Q: The target is adenylate kinase from Bacillales: MTIMKKIVLIGSGGSGKSTLARKLGDVTQLPVYHLDALHWKPGWVPTPEGEWDRFQRELVQNDKWIIDGNYGRTLDIRLSEADTIIFFDLSRWITTYRIIKRRIMYHGKSRPDLTEGCPEQLDLQFIKWVWNFRKEKRPAIIEKLKNYSKTKKIILLKTPAAADLLITRLKENKPIESSIL

The starting design is a 93-residue minibinder: SPPRTPAEKHAALKELALRLAEAFRESNPIFHRDFMAMYNIAKESASLEEAMEEIRRQAEDMSGDPSFQYNYEIVQRFLASGMSVDDFLRSLA

In silico complex, binder last:
């Protein structure tokens, strides 16, 4: 049985992953790092590549952490040092619904220099694009996780309820093994 | 008029990114973030070539982020289109 000290959280964004990361931090007493909060400087200025890589290489050398984020180019930096990998593998239907809902709630702002309907068309094209993106990207992630499963604990979370179950098991001090919840 | 030289394309990239960022400020904060990032990169770059290389590196860094990848493709389509910013935006409507 492996005590969880270094946890990587990846998967479907915007549907509860960062909330799960915070709940995990509360239960495990591990420090939580949200990469999206750390990558961007004020005004949406991205952290330069060298600085970003160095930051992550240094971060993973700490003996305790939870790192939440989908930054693919640097993923192996985090996975190689993790003892536990949690893949938040939720349905994209919820994300699609949120994209559609946001568009309905779009307020009538006038931009004299922008054609009416342009943002809506980009949002619609994005819905279609995201379906293909997940279809194309998920097999590679699964294969990578299979390789790491030889030495690391892998937890696949298929639903929000599975995330809640994981938290409950941790609160009850039950052993957590590689699983699909 | 359509941008033809690399310098004209660099200026058009800045204009496109800023206009798209503002169009999404209230309706899609993630797209706003992505286009502001591309605007900031383009503004701080000395040339179109430098700007596009840095945007490409950012897209690689965020290769697991569907939003940034999608928005990077929009900018690539613009530059390949040979259109002015106004015409490109109209073609999306």
């Amino acid at each position: 049985m492996t005590i969880m000290k270094k946890i990587v959280l990846i998967g479907s964004g915007g549907s509860g992953k960062s909330t799960l990361a915070r709940k995990l931090g509360d239960v495990t007493q591990l420090p939580v790092y949200h990469l999206d909060a750390l990558h961007w400087k004020p005004g949406w200025v991205p952290t330069p590549e060298g600085e970003w890589d160095r930051f992550q290489r240094e971060l993973v050398q700490n003996d305790k952490w939870i790192i939440d984020g989908n930054y693919g180019r640097t993923l192996d930096i985090r996975l190689s040092e993790a003892d536990t990998i949690i893949f938040f593998d939720l349905s994209r239907w919820i994300t699609t619904y949120r994209i559609i809902k946001r568009r309905i709630m779009y307020h009538g702002k006038s931009r004299p220099d922008l054609t009416e309907g342009c943002p809506e068309q980009l949002d619609l094209q994005f819905i279609k694009w995201v379906w293909n993106f997940r279809k194309e990207k998920r097999p590679a992630i699964i294969e990578k996780l299979k390789n790491y499963s030889k030495t690391k604990k892998i937890i696949l979370l298929k639903t929000p309820a599975a995330a809640d179950l994981l938290i409950t098991r941790l609160k009850e001090n039950k052993p957590i093994e590689s699983s699909i919840l | 008029s359509p941008p033809r030289t690399p310098a004209e394309k660099h200026a058009a990239l800045k204009e496109l990114a800023l206009r798209l960022a503002e169009a999404f400020r209230e309706s899609n904060p993630i797209f706003h973030r992505d286009f502001m990032a591309m605007y900031n990169i383009a503004k701080e770059s000395a040339s179109l070539e430098e700007a596009m290389e840095e945007i490409r590196r950012q897209a690689e860094d965020m290769s697991g982020d569907p939003s940034f990848q999608y928005n990077y493709e929009i900018v690539q389509r613009f530059l390949a289109s040979g259109m002015s910013v106004d015409d490109f935006l109209r073609s999306l409507a």

How does it sit?

A: Binder helices 2 and 3 cover the target's Trp40–Pro46 loop, with helix 3 also reaching Tyr71–Arg73. Helix 4 lies along the target helix bearing Leu122, Phe126 and Trp129. All structures and binding changes here are computed, and none is confirmed by measurement.

Q: What does His32→Asn/Ala93→Leu do to the binder?

A: His32 only grazes target Trp44, and Ala93 the target's Thr115–Cys118 and Gln121. Predicted affinity falls. Asn32 hydrogen-bonds to Trp44 and Leu93 brushes Gln121, contacts that do not explain the loss.

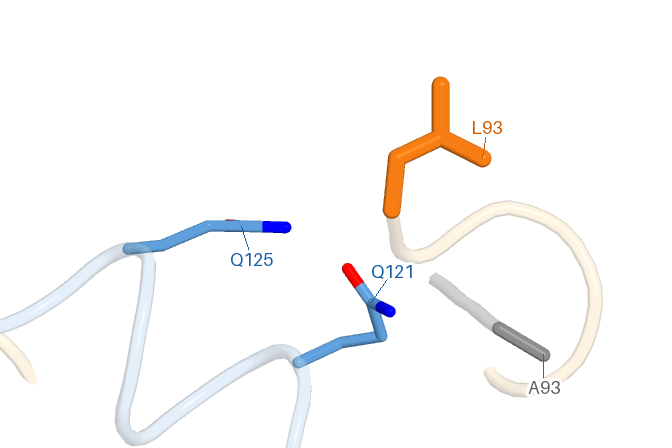
Ala93→Leu near target Gln121 and Gln125, with the old binder laid onto the new pose (old side chain gray, new orange, target blue). The close-ups each come from a single predicted structure, whose polar contacts are dashed; the text follows the consensus of the predictions, so the two can differ.

Q: And Leu48→Phe/Asp61→Leu?

A: Leu48 has no lasting target contact; Asp61 makes a salt bridge to target Arg73 and a backbone hydrogen bond to Gly72. Predicted affinity rises, and this becomes the parent sequence. Leu61 keeps the backbone bond, adds one to Arg73, and rests against target Trp52, Tyr71 and Arg73. That aromatic patch plausibly suits leucine, though Phe48, still off the interface, may contribute.

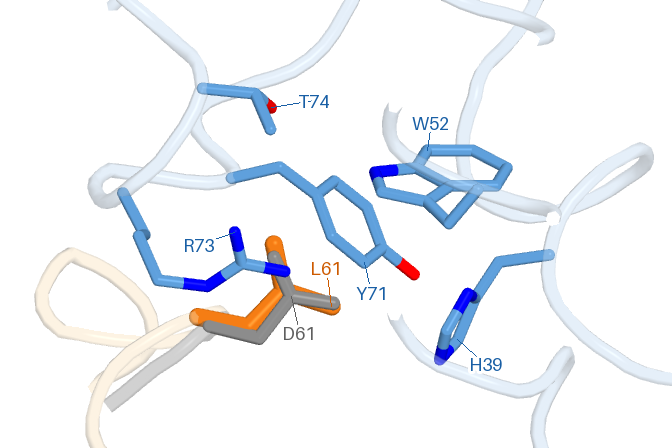
Asp61→Leu among target Trp52, Tyr71 and Arg73.

Q: What about Arg33→Trp/Tyr70→Phe?

A: Arg33 lies against target Trp40 and Trp44. Tyr70 contacts target Leu122, Gln125, Phe126 and Trp129, hydrogen-bonding to the backbone there. Predicted affinity falls sharply, and no reliable pose emerges. Added bulk at 33 or the missing hydroxyl at 70 could be responsible.

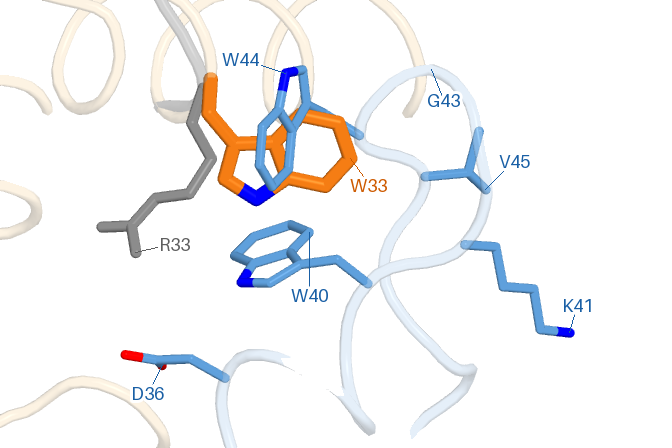
Arg33→Trp, laid onto the earlier pose, near target Trp40 and Trp44.

Q: Asn40→Met?

A: Asn40 hydrogen-bonds to the backbone of target Gly43 and Trp44 and touches Val45. The variant is inferior by the score. Methionine keeps the Val45 contact but cannot supply those bonds, the likely cost.

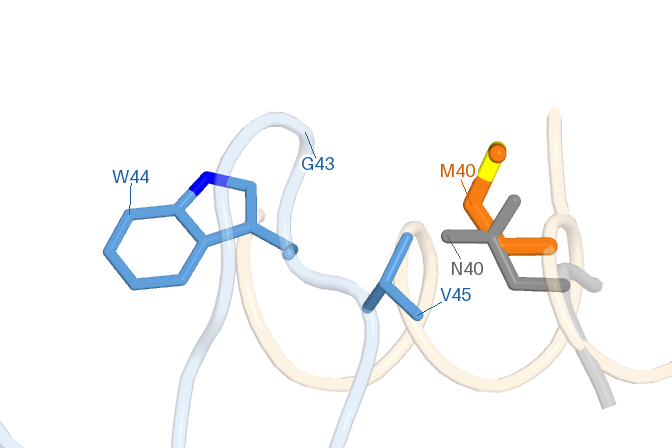
Asn40→Met beside target Gly43, Trp44 and Val45.

Q: How does Met36→Val/Gln69→Asn fare?

A: Met36 rests on target Trp44, and Gln69 on target Phe133. Predicted affinity falls steeply. Val36 still meets Trp44, Asn69 shifts to target Trp129, and binder Asn40, Ser67 and Tyr70 lose some packing. The shorter side chains may seat both helices less well.

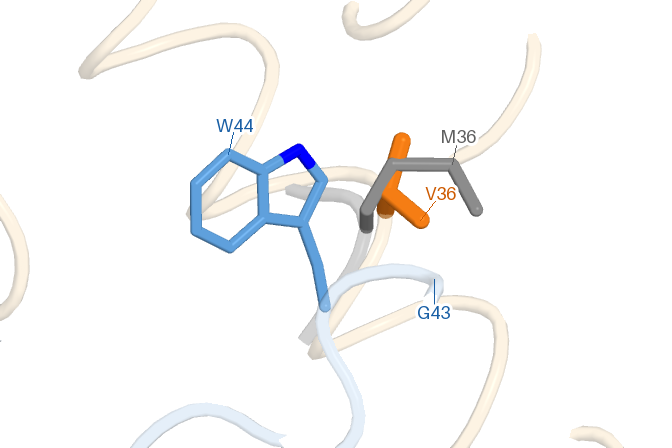
Met36→Val near target Gly43 and Trp44.

Q: And Phe31→Ile/Tyr70→Ile?

A: Both rings touch target Phe126, and Tyr70 also bonds to that helix's backbone. This variant is far inferior by the score, with no dependable placement. Isoleucine is hydrophobic but perhaps cannot replace a flat ring or a hydroxyl; the two effects are not separated.

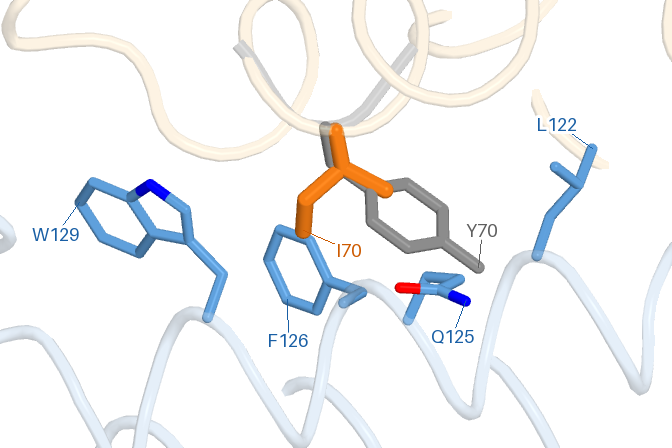
Tyr70→Ile with target Leu122, Gln125, Phe126 and Trp129.

Q: What happens with Asn40→His/Leu61→Asp?

A: Asn40 bonds to target Gly43 and Trp44, while Leu61 covers target Trp52, Tyr71 and Arg73. Predicted affinity is essentially unchanged, so the parent sequence stays. His40 retains the Gly43 bond. Asp61 hydrogen-bonds to target Trp52 and Thr74 but approaches the like-charged target Glu49, so gains and losses may cancel.

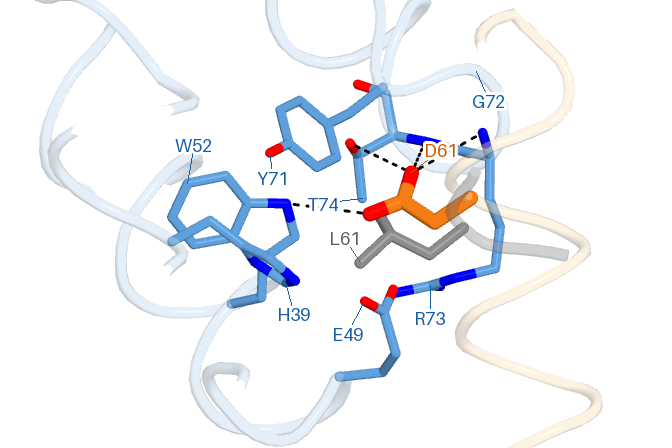
Leu61→Asp among target Glu49, Trp52, Arg73 and Thr74.

Q: What of Glu44→Arg/Glu49→Ala on the binder?

A: Neither glutamate holds a contact with the target. The variant is superior by the score and becomes the parent sequence. Arg44 hydrogen-bonds to the backbone of target Pro46 and lies against Pro48, while Ala49 stays off the interface. Arginine's reach and donor groups probably help, although neither substitution is tested alone.

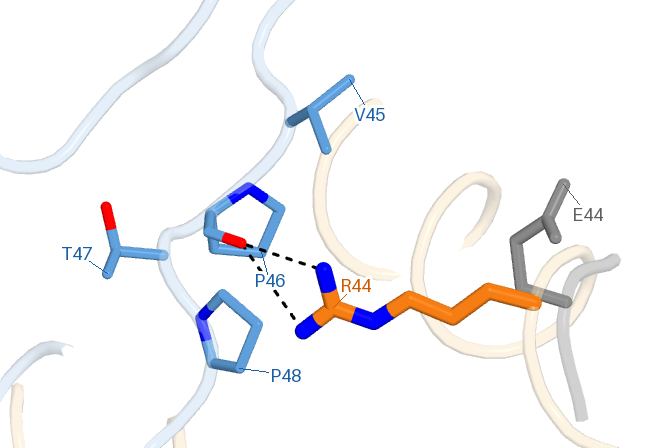
Glu44→Arg beside target Pro46 and Pro48.

Q: And Arg44→Glu/Leu61→Asp?

A: Arg44 holds target Pro46 and Pro48, and Leu61 the aromatic patch. Predicted affinity falls. Glu44 loses contact, and Asp61 forms the salt bridge with target Arg73 but sits near target Glu49. Since Asp61 is tolerated alongside His40, losing Arg44 may matter more.

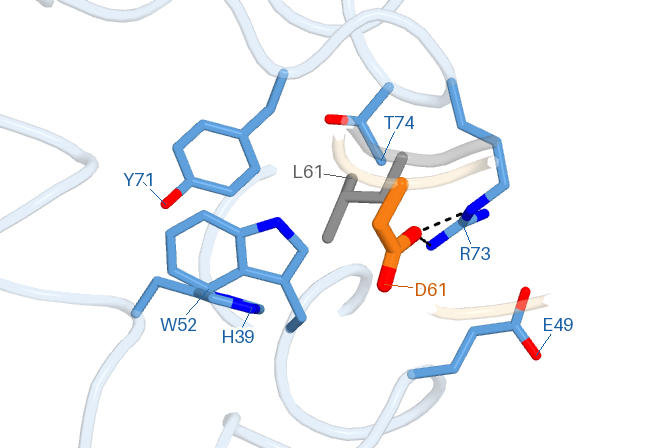
Leu61→Asp near target Glu49, Trp52, Tyr71 and Arg73.

Q: Ile41→Met/Gln69→Lys?

A: Ile41 touches target Pro46, and Gln69 target Phe133. A large fall in predicted affinity follows. With no trustworthy pose, contacts cannot show which substitution is responsible.

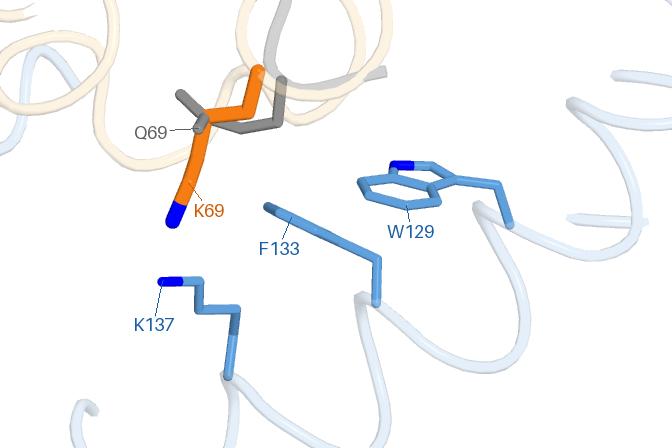
Gln69→Lys, laid onto the earlier pose, near target Trp129, Phe133 and Lys137.

Q: What does Ala93→Thr do?

A: Ala93 now touches target Thr115. Predicted affinity holds about level, and the parent sequence is kept. Thr93 meets target Cys118 instead, apparently an even trade at the chain's end.

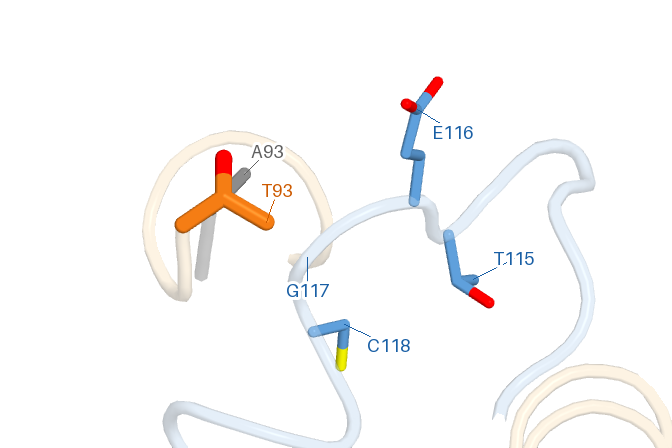
Ala93→Thr beside target Thr115 through Cys118.

Q: And Tyr70→Gln/Ala93→Val?

A: Tyr70 bonds to the backbone of target Leu122 and nestles against that helix; Ala93 touches target Thr115. The variant is far inferior by the score and cannot be placed with confidence. Losing the ring seems the likelier cause, as position 93 tolerates threonine, which is shaped like valine.

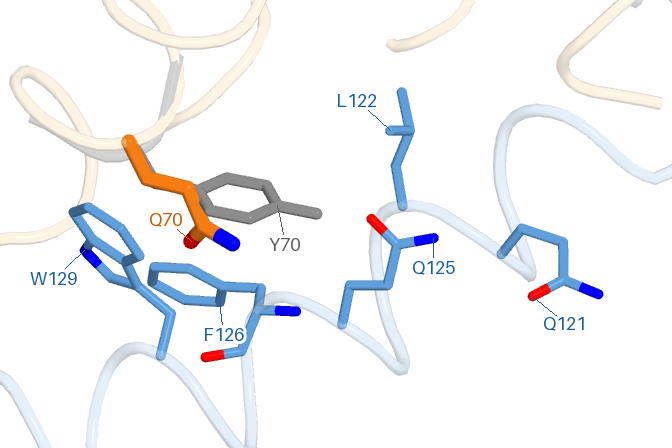
Tyr70→Gln, laid onto the earlier pose, near target Leu122, Phe126 and Trp129.

Q: How about Met36→Gln?

A: Met36 lies on target Trp44. Predicted affinity falls. Gln36 still reaches that ring, but binder Ala37 loses target Pro46. A polar amide probably suits tryptophan's face less well than methionine's thioether does.

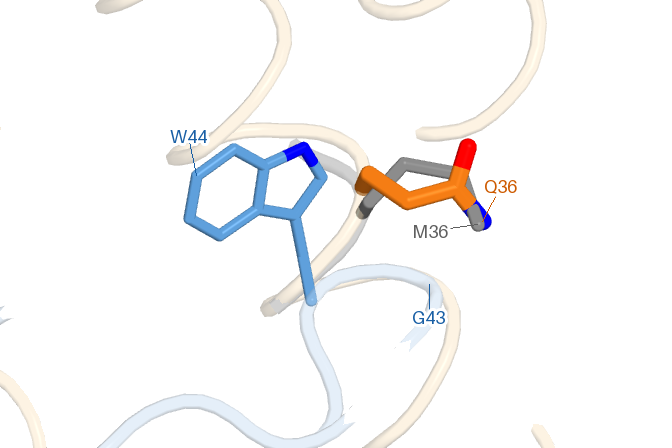
Met36→Gln beside target Gly43 and Trp44.

Q: Gly64→Leu?

A: Gly64, in a binder loop, only skims target Phe133. Predicted affinity rises, making this the parent sequence. Leu64 reaches target Asn70, Gly72 and Ile141, probably filling space that glycine leaves empty.

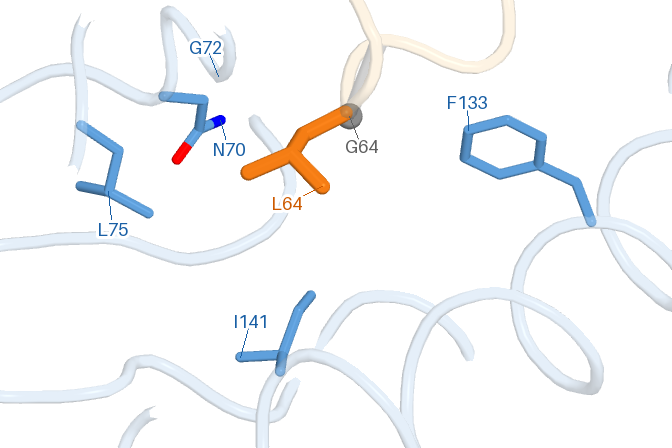
Gly64→Leu among target Asn70, Gly72 and Ile141.

Q: What about Asp65→Trp/Pro66→Met?

A: Asp65 brushes target Phe133; Pro66 rests on it and makes a backbone hydrogen bond to target Trp129. This variant is inferior by the score. Trp65 spreads across target residues including Phe87, Phe133 and Ile141, and Met66 meets target Asn70 and Tyr71. However, binder Arg44 and Leu61 each lose a hydrogen bond, suggesting that the added bulk disturbs the existing fit.

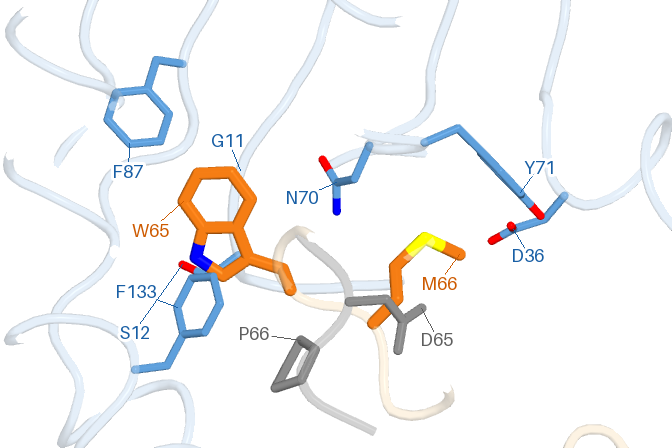
Asp65→Trp/Pro66→Met near target Asn70, Tyr71, Phe87 and Phe133.

Q: And Glu60→Gly/Tyr70→Phe?

A: Glu60 leans on target Arg73, and Tyr70 bonds to the backbone of target Leu122. Predicted affinity falls a long way. Phe70 keeps the ring packing without that bond, and Gly60 hardly reaches Arg73. The hydroxyl probably matters, though glycine may also weaken helix 3.

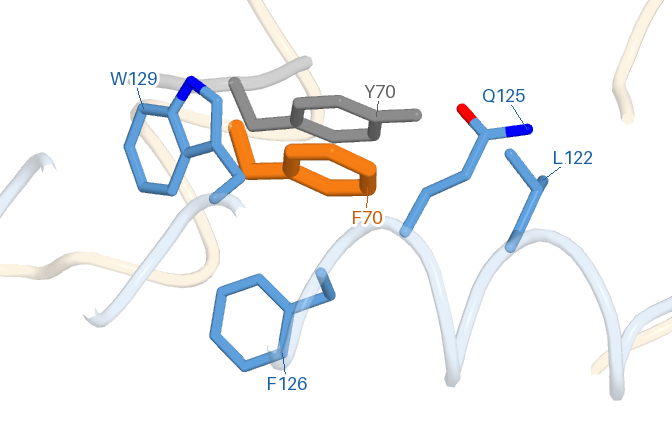
Tyr70→Phe against target Leu122, Gln125, Phe126 and Trp129.

Q: What does Gln58→Tyr/Glu73→Pro do?

A: Gln58 hydrogen-bonds to target His39 and touches Pro46; Glu73 rests on target Trp129. The variant is comparable by the score and is not carried forward. Tyr58 keeps both contacts and adds packing against His39, perhaps offsetting Pro73's loss of contact.

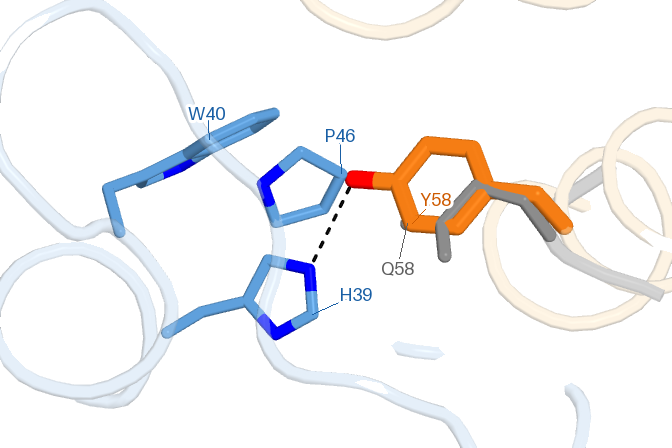
Gln58→Tyr beside target His39, Trp40 and Pro46.

Q: Which design is best overall?

A: The one carrying Glu44→Arg/Leu48→Phe/Glu49→Ala/Asp61→Leu/Gly64→Leu. It is far superior to the start by the score, with a confidently modelled interface.

Its sequence is: SPPRTPAEKHAALKELALRLAEAFRESNPIFHRDFMAMYNIAKRSASFAEAMEEIRRQAELMSLDPSFQYNYEIVQRFLASGMSVDDFLRSLA

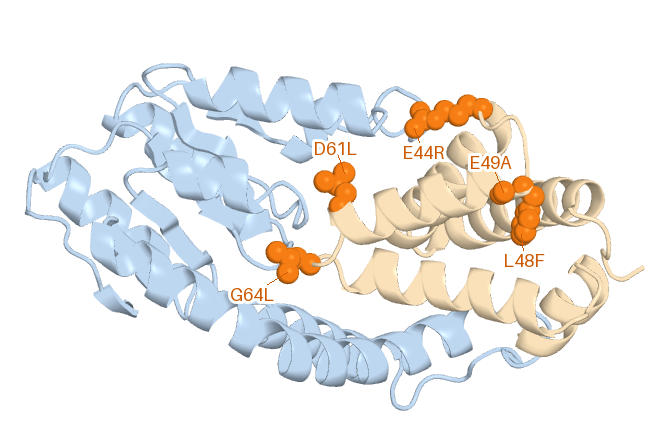
The final complex, target pale blue and binder pale orange, with side chains that differ from the start as orange spheres.

Q: What does this target want from a binder?

A: The predictions favor leucine at binder position 64, reaching target Ile141, and less certainly at 61, against target Trp52 and Tyr71. Along the target's Trp40–Pro46 loop, they favor methionine at binder position 36 and side chains that donate hydrogen bonds to backbone at 40 and 44, as asparagine and arginine do. Against the target's Leu122–Trp129 stretch, binder Tyr70 supplies both ring and hydroxyl. Every variant replacing it fares far worse, although each carries a second substitution.

Paired substitutions also suggest keeping binder Phe31, Arg33, Ile41 and Gln69, whereas 58, 73 and 93 tolerate some change. The predictions disfavor trading backbone hydrogen bonds for packing alone, putting a polar amide at 36, and crowding 65 and 66 with large side chains.